The target was an HTH tetR-type domain-containing protein.

Target sequence: MLIDAAIELCDRQGFEQTTVDQIAALADVSPRTFSRYFATKDAVVLAFIDEVVELVADELAGQPPDTSDLEAVYRAHVQAFAKTKTAPPSRLTADRLLASARILTSSTTLMHAAAEFRQDAVNAVLAKRMGVVGDDPRLKLTAAVWGSIIMTALAQLGSSIDWDTMTVDEIIAAVDTTYAEFLVVTAGVRQPA

Starting minibinder sequence: MSAIERSARRVVERDDPGARFFLFFFLGDLLLWVAGDDEREEVRALMHLFIRLIEEHERRKRR

Co-folded model of the target and the binder:
């Protein structure tokens, strides 16, 4: 309700031009009711970050224990994105994810606020899965490899995709393609003699 | 100047919203995985550096 109203207005007229009163009016609530749920208008737009992190963390926690850690991280991300396609309006939908990301990157105010978010959930789940502490070198290496895969996938999308027409399926396809290339590149890697 | 800082400058100079999104979210994803408080603060500092480069670029465009 409030989140959907905020995203619609920010996407249409810009974050800086959108006021709490406008959001509250569109959502058919008072500004006082808005304040009960969110401290600021930027908190409303940034709510999707915690939702994405929690969705990925939940998917990772559900991966079979005999799946390799890197594959589990890969599957968790793909499955999290896929779930947004069928999410009810009360949850993070694909449309809200993409619109929120577009709004976030259009405002340096929002980007500064986003950089201050505390995000431990995915790391904690991976550490528990691996049976290690959070600063373990194997966890760090797994995360770094995943970071390279996701960066490669997303950078290729950014060079060829119009924001207005981008879909979650295109994100998933880019991730799938990049992961497949990673498997090809690493297929011949052997333990040193 | 680090390779990440040089890449951030190139992304900003391209003036491409999609490229900004992907670099910012790459840094944010890295922040999720870095376990130590000092390491997380280094990544956060890089994110703020990237944002400041955007702000400087936008100010130059308005002149």
């Amino acid at each position: 309700m409030l989140i959907d109203a905020a995203i619609e207005l920010c996407d249409r007229q810009g974050f800086e031009q959108t006021t709490v009163d406008q959001i509250a009016a569109l959502a058919d609530v008072s500004p006082r009711t808005f304040s009960r749920y969110f401290a600021t208008k930027d908190a409303v737009v940034l709510a999707f970050i915690d939702e994405v992190v929690e969705l990925v963390a939940d998917e990772l926690a559900g991966q079979p224990p005999d799946t390799s850690d890197l594959e589990a991280v890969y599957r968790a991300h793909v499955q999290a994105f896929a779930k947004t396609k069928t999410a009810p309006p009360s949850r993070l939908t694909a449309d809200r994810l993409l619109a929120s990301a577009r709004i976030l990157t259009s405002s340096t105010t929002l980007m500064h606020a986003a950089a201050e978010f505390r995000q431990d959930a995915v790391n904690a789940v991976l550490a528990k899965r691996m049976g290690v502490v959070g600063d373990d070198p194997r966890l760090k290496l797994t995360a770094a490899v995943w970071g390279s895969i996701i960066m490669t996938a997303l950078a290729q999308l950014g060079s060829s995709i119009d924001w207005d027409t981008m879909t979650v399926d295109e994100i998933i396809a880019a991730v799938d393609t990049t992961y497949a290339e990673f498997l090809v590149v690493t297929a011949g890697v052997r333990q040193p003699a | 100047m680090s390779a990440i800082e040089r890449s951030a400058r190139r992304v900003v100079e391209r003036d491409d919203p999609g490229a900004r999104f992907f670099l910012f979210f790459f840094l944010g994803d890295l922040l999720l995985w870095v376990a130590g408080d000092d390491e997380r603060e280094e990544v956060r500092a890089l994110m703020h550096l990237f944002i400041r480069l955007i702000e400087e670029h936008e100010r130059r465009k308005r002149r």

All structures and outcomes here were predicted by a model rather than measured, and real binding may differ.

The first design carried R40Y in binder helix 3 and outperformed the starting sequence in silico. R40 had only grazed target D120, whereas the tyrosine hydrogen-bonded to the backbone of target E116 and lay against R118 in the adjoining loop. A ring tipped with a hydroxyl probably suited this spot because it could pack and hydrogen-bond at once. Among other shifts, binder A35 gained a backbone hydrogen bond to target R118, while binder R44 lost its bond to the backbone of target A115. This design became the current lead.

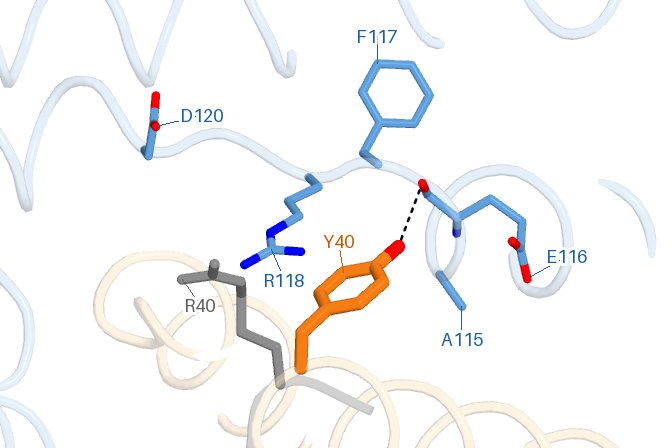
R40Y beside target A115, E116, F117, R118 and D120, with the old side chain in gray, the new one in orange and target residues in blue. Only one of the repeated predictions is pictured each time, with dashes for its possible hydrogen bonds; a bond that most other predictions lack is treated as absent in the text.

R52E, further along helix 3, performed on a par with the current lead. Arginine and glutamate both only brushed target H112, which may be why reversing the charge mattered so little. The mutation was not kept.

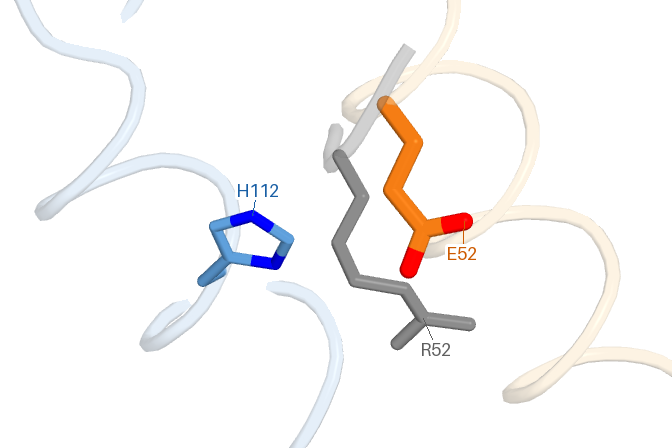
R52E next to target H112.

With F21A in binder helix 2, the design underperformed the current lead by a wide margin. F21 had rested against target T105 and W163, and the alanine variant could not be placed reliably on the target. A methyl group was presumably too small to span that space.

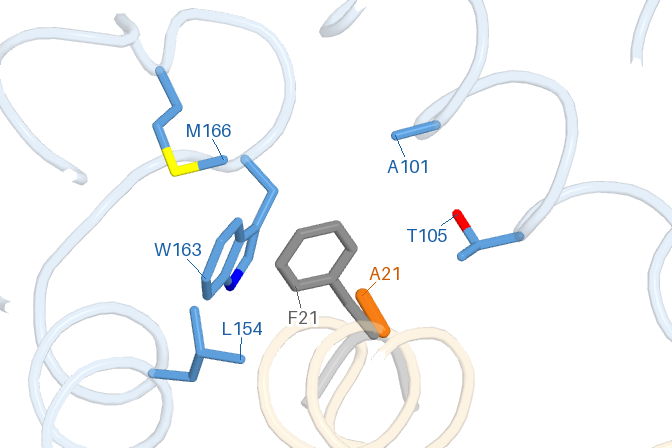
F21A overlaid on the earlier pose, with target A101, T105, L154, W163 and M166.

F21K, at the same position, also fell far short in silico and gave no dependable binding mode. Lysine offered more reach than alanine, but a flexible, charged chain was probably a poor substitute for a ring beside target W163.

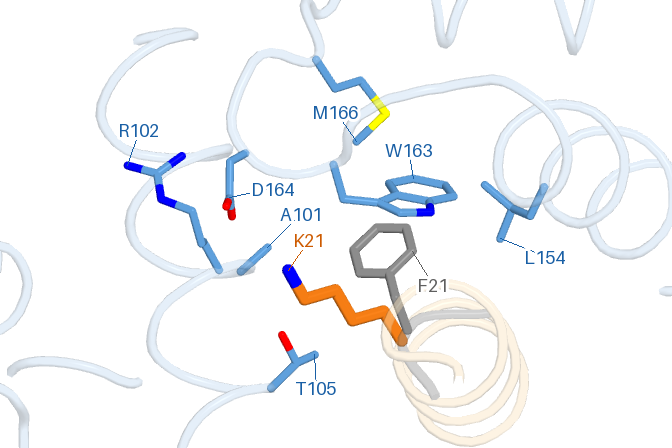
F21K overlaid on the earlier pose, with target residues including A101, R102, T105 and W163.

The R52Q design came out level with the current lead. Glutamine made no lasting contact with the target, so the faint touch between binder R52 and target H112 appeared dispensable. The current lead retained R52.

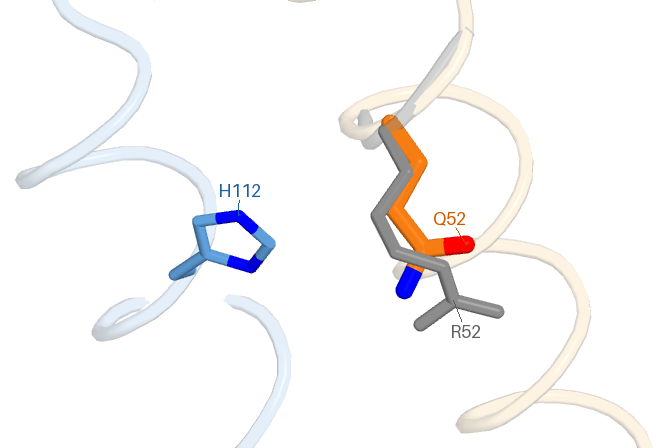
R52Q next to target H112.

F21M heavily underperformed the current lead. Although methionine preserved the hydrophobic character facing target T105 and W163, the model found no convincing arrangement for the complex. Together with the alanine and lysine results, this suggested that the site needed the bulk and flat face of an aromatic ring. F21 stayed.

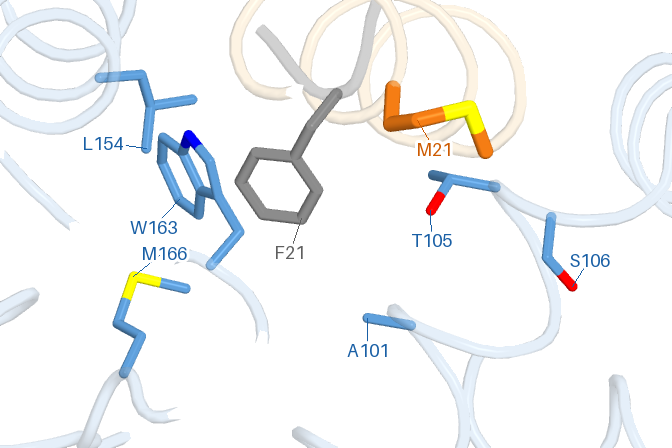
F21M overlaid on the earlier pose, with target A101, T105, S106, L154, W163 and M166.

G28L, in binder helix 2, strongly outperformed the current lead in silico. Glycine had made no steady contact, while leucine reached target I49. It likely filled a hydrophobic gap, and its greater preference for helices may also have steadied the binder. New packing appeared between binder P17, F21 and F24 and target W163, A101 and T105, respectively, although some contacts were lost, including the hydrogen bond from binder A35 to target R118. The design, now carrying R40Y and G28L, became the current lead.

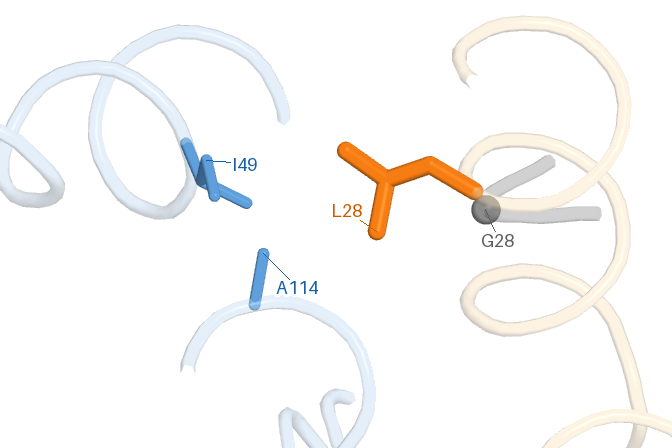
G28L with target I49 and A114.

F22A in helix 2 left predicted performance essentially unchanged. The phenylalanine had lain against target L154 and G158, and alanine still touched L154 while picking up A155. Binder F21 also gained contact with target L154, perhaps offsetting the missing ring. The mutation was tolerated but was not carried forward.

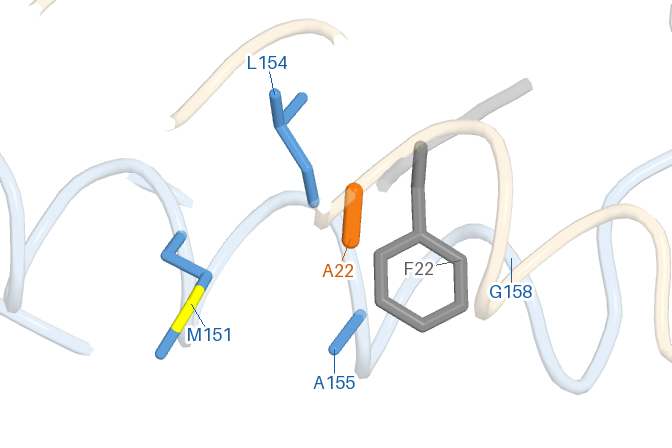
F22A with target M151, L154, A155 and G158.

The design with F24I, also in helix 2, underperformed severely. F24 had nestled among target L104, T105, M111 and A114, and with isoleucine the binder's placement became uncertain. The shorter, β-branched side chain probably could not cover the same patch, despite being hydrophobic.

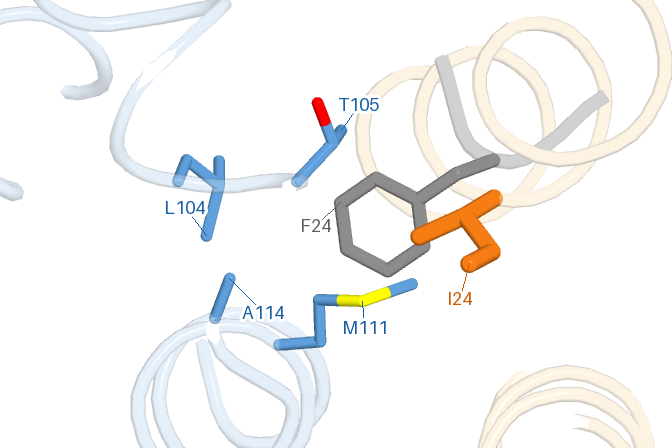
F24I overlaid on the earlier pose, with target L104, T105, M111 and A114.

Y40R restored the starting residue and greatly underperformed the current lead in silico. The tyrosine had hydrogen-bonded to the backbone of target E116 and F117 and leaned on R118, whereas arginine found no stable partner. Binder R44 regained its bond to the backbone of target A115, but that evidently did not compensate. Tyrosine was therefore preferred both with and without binder L28, and it was retained.

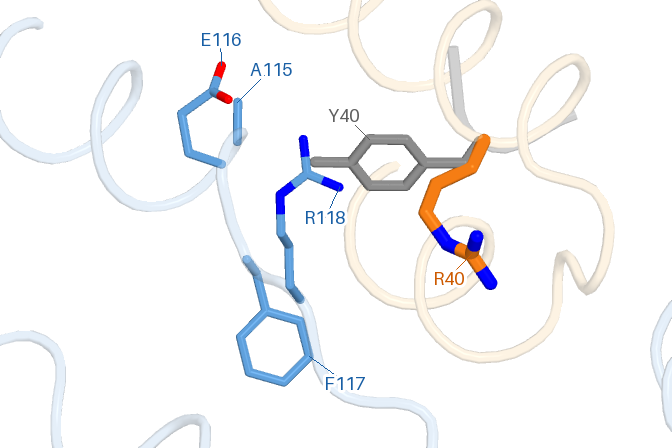
Y40R with target A115, E116, F117 and R118.

D37N, near the start of binder helix 3, underperformed by a large margin. The aspartate had formed a salt bridge with target R118, while asparagine sat against target D135 instead. Because the two side chains are nearly the same size, loss of the negative charge was the likeliest cause. Binder P17 and W33 also lost touch with target W163 and H77, respectively.

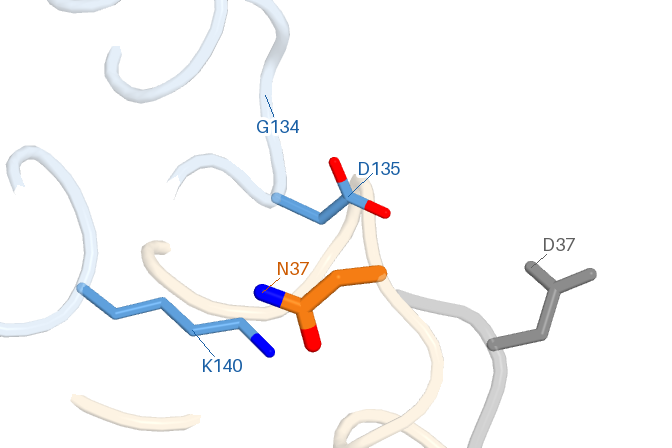
D37N with target G134, D135 and K140, the earlier binder overlaid on the new pose.

L28R left the design far behind the current lead in silico. Leucine had packed against target I49, and the arginine variant yielded no trustworthy complex. Burying a charge on this nonpolar surface was probably costly, which implied that leucine's advantage over glycine involved hydrophobic fit as well as size.

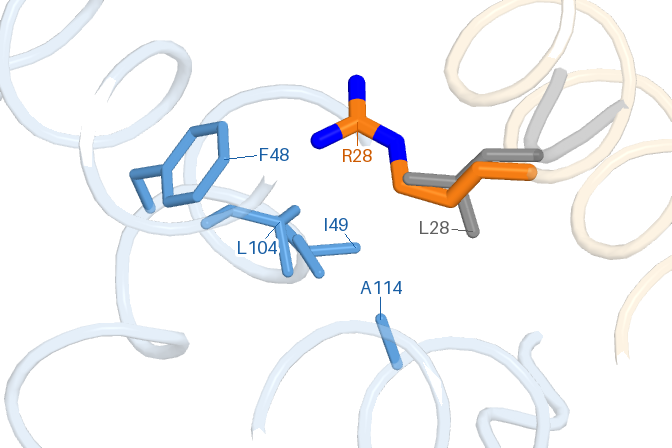
L28R overlaid on the earlier pose, with target F48, I49, L104 and A114.

W33V, at the end of binder helix 2, sharply underperformed the current lead. Tryptophan had occupied a pocket lined by target V73, H77, V122, L126, A143 and W146. Valine preserved the backbone hydrogen bond to target N123 but packed only against A143, presumably leaving most of the pocket empty. Binder Y40 also lost its hydrogen bond to the backbone of target E116.

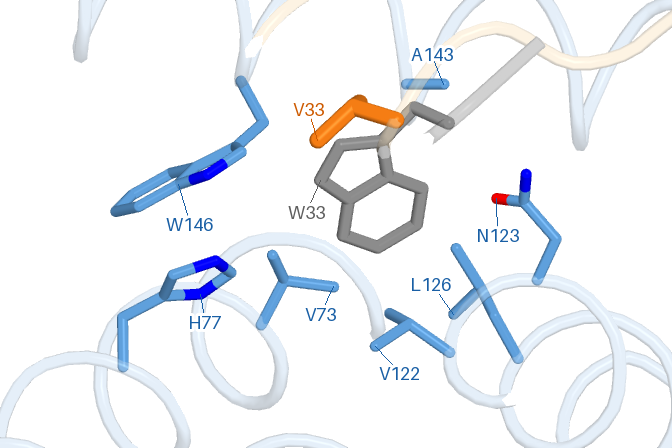
W33V with target V73, H77, V122, N123, L126, A143 and W146.

Adding a hydroxyl through F26Y in helix 2 produced a design that greatly underperformed in silico. F26 had sat against target M151, and the tyrosine variant had no reliable predicted fit, so its contacts could not explain the drop. The hydroxyl may have been crowded or buried without a hydrogen-bonding partner.

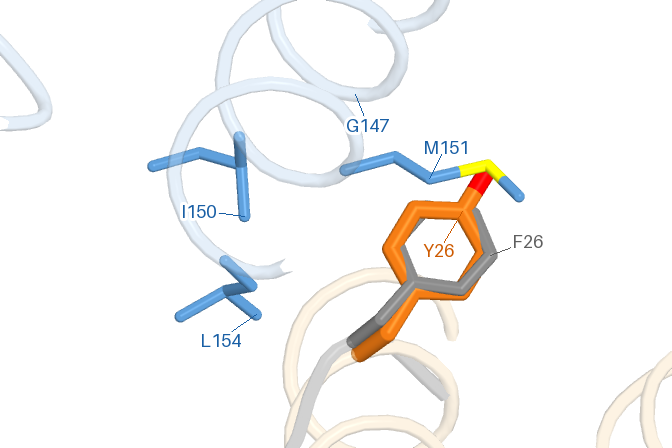
F26Y overlaid on the earlier pose, with target G147, I150, M151 and L154.

E55K, late in binder helix 3, underperformed the current lead by a wide margin. Glutamate had hydrogen-bonded to target T108 and H112. Lysine still packed against T108 and bonded to H112, but the hydrogen bond to T108 disappeared, as did packing between binder H48 and target A115. The site may have preferred a hydrogen-bond acceptor, although these modest changes did not fully explain so large a drop.

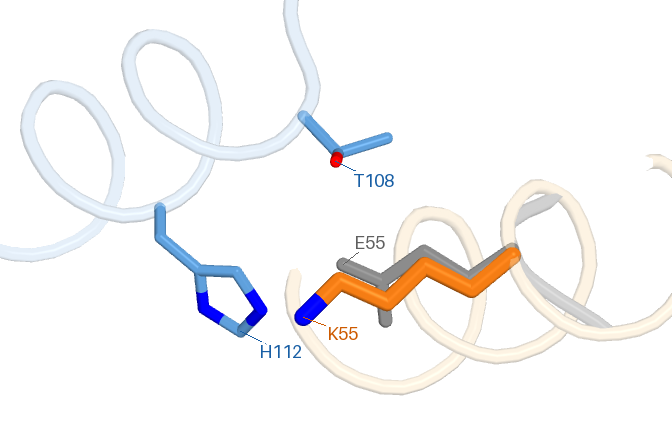
E55K with target T108 and H112.

The best design overall combined R40Y and G28L. It far outperformed the starting sequence in silico, and its interface was predicted with confidence.

Final sequence: MSAIERSARRVVERDDPGARFFLFFFLLDLLLWVAGDDEYEEVRALMHLFIRLIEEHERRKRR

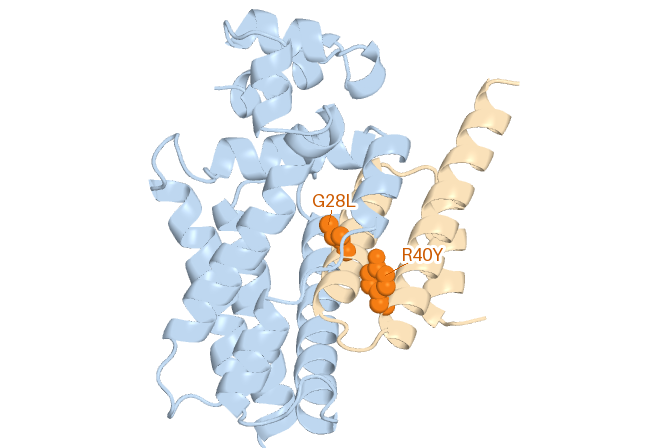
The final complex, with the target in pale blue, the binder in pale orange and the side chains of binder L28 and Y40 as orange spheres.

Against this target, the predictions favored a hydrophobic binder helix 2 with closely fitting side chains. That meant phenylalanine at 21 against target T105 and W163, at 24 against target L104 and M111, and at 26 against target M151. They also favored leucine at 28 to reach target I49, and tryptophan at 33 to fill the pocket around target V73, L126 and W146. On binder helix 3 they favored specific polar contacts: an acidic residue at 37 for target R118, tyrosine at 40 for the backbone of target E116 and F117, and glutamate at 55 for target T108 and H112.

Binder positions 22 and 52 tolerated the substitutions tried. The changes to avoid, by these predictions, were removing the rings at 21, 24 or 33, adding a hydroxyl at 26, leaving glycine at 28, neutralizing 37, and placing a positive charge at 21, 28, 40 or 55.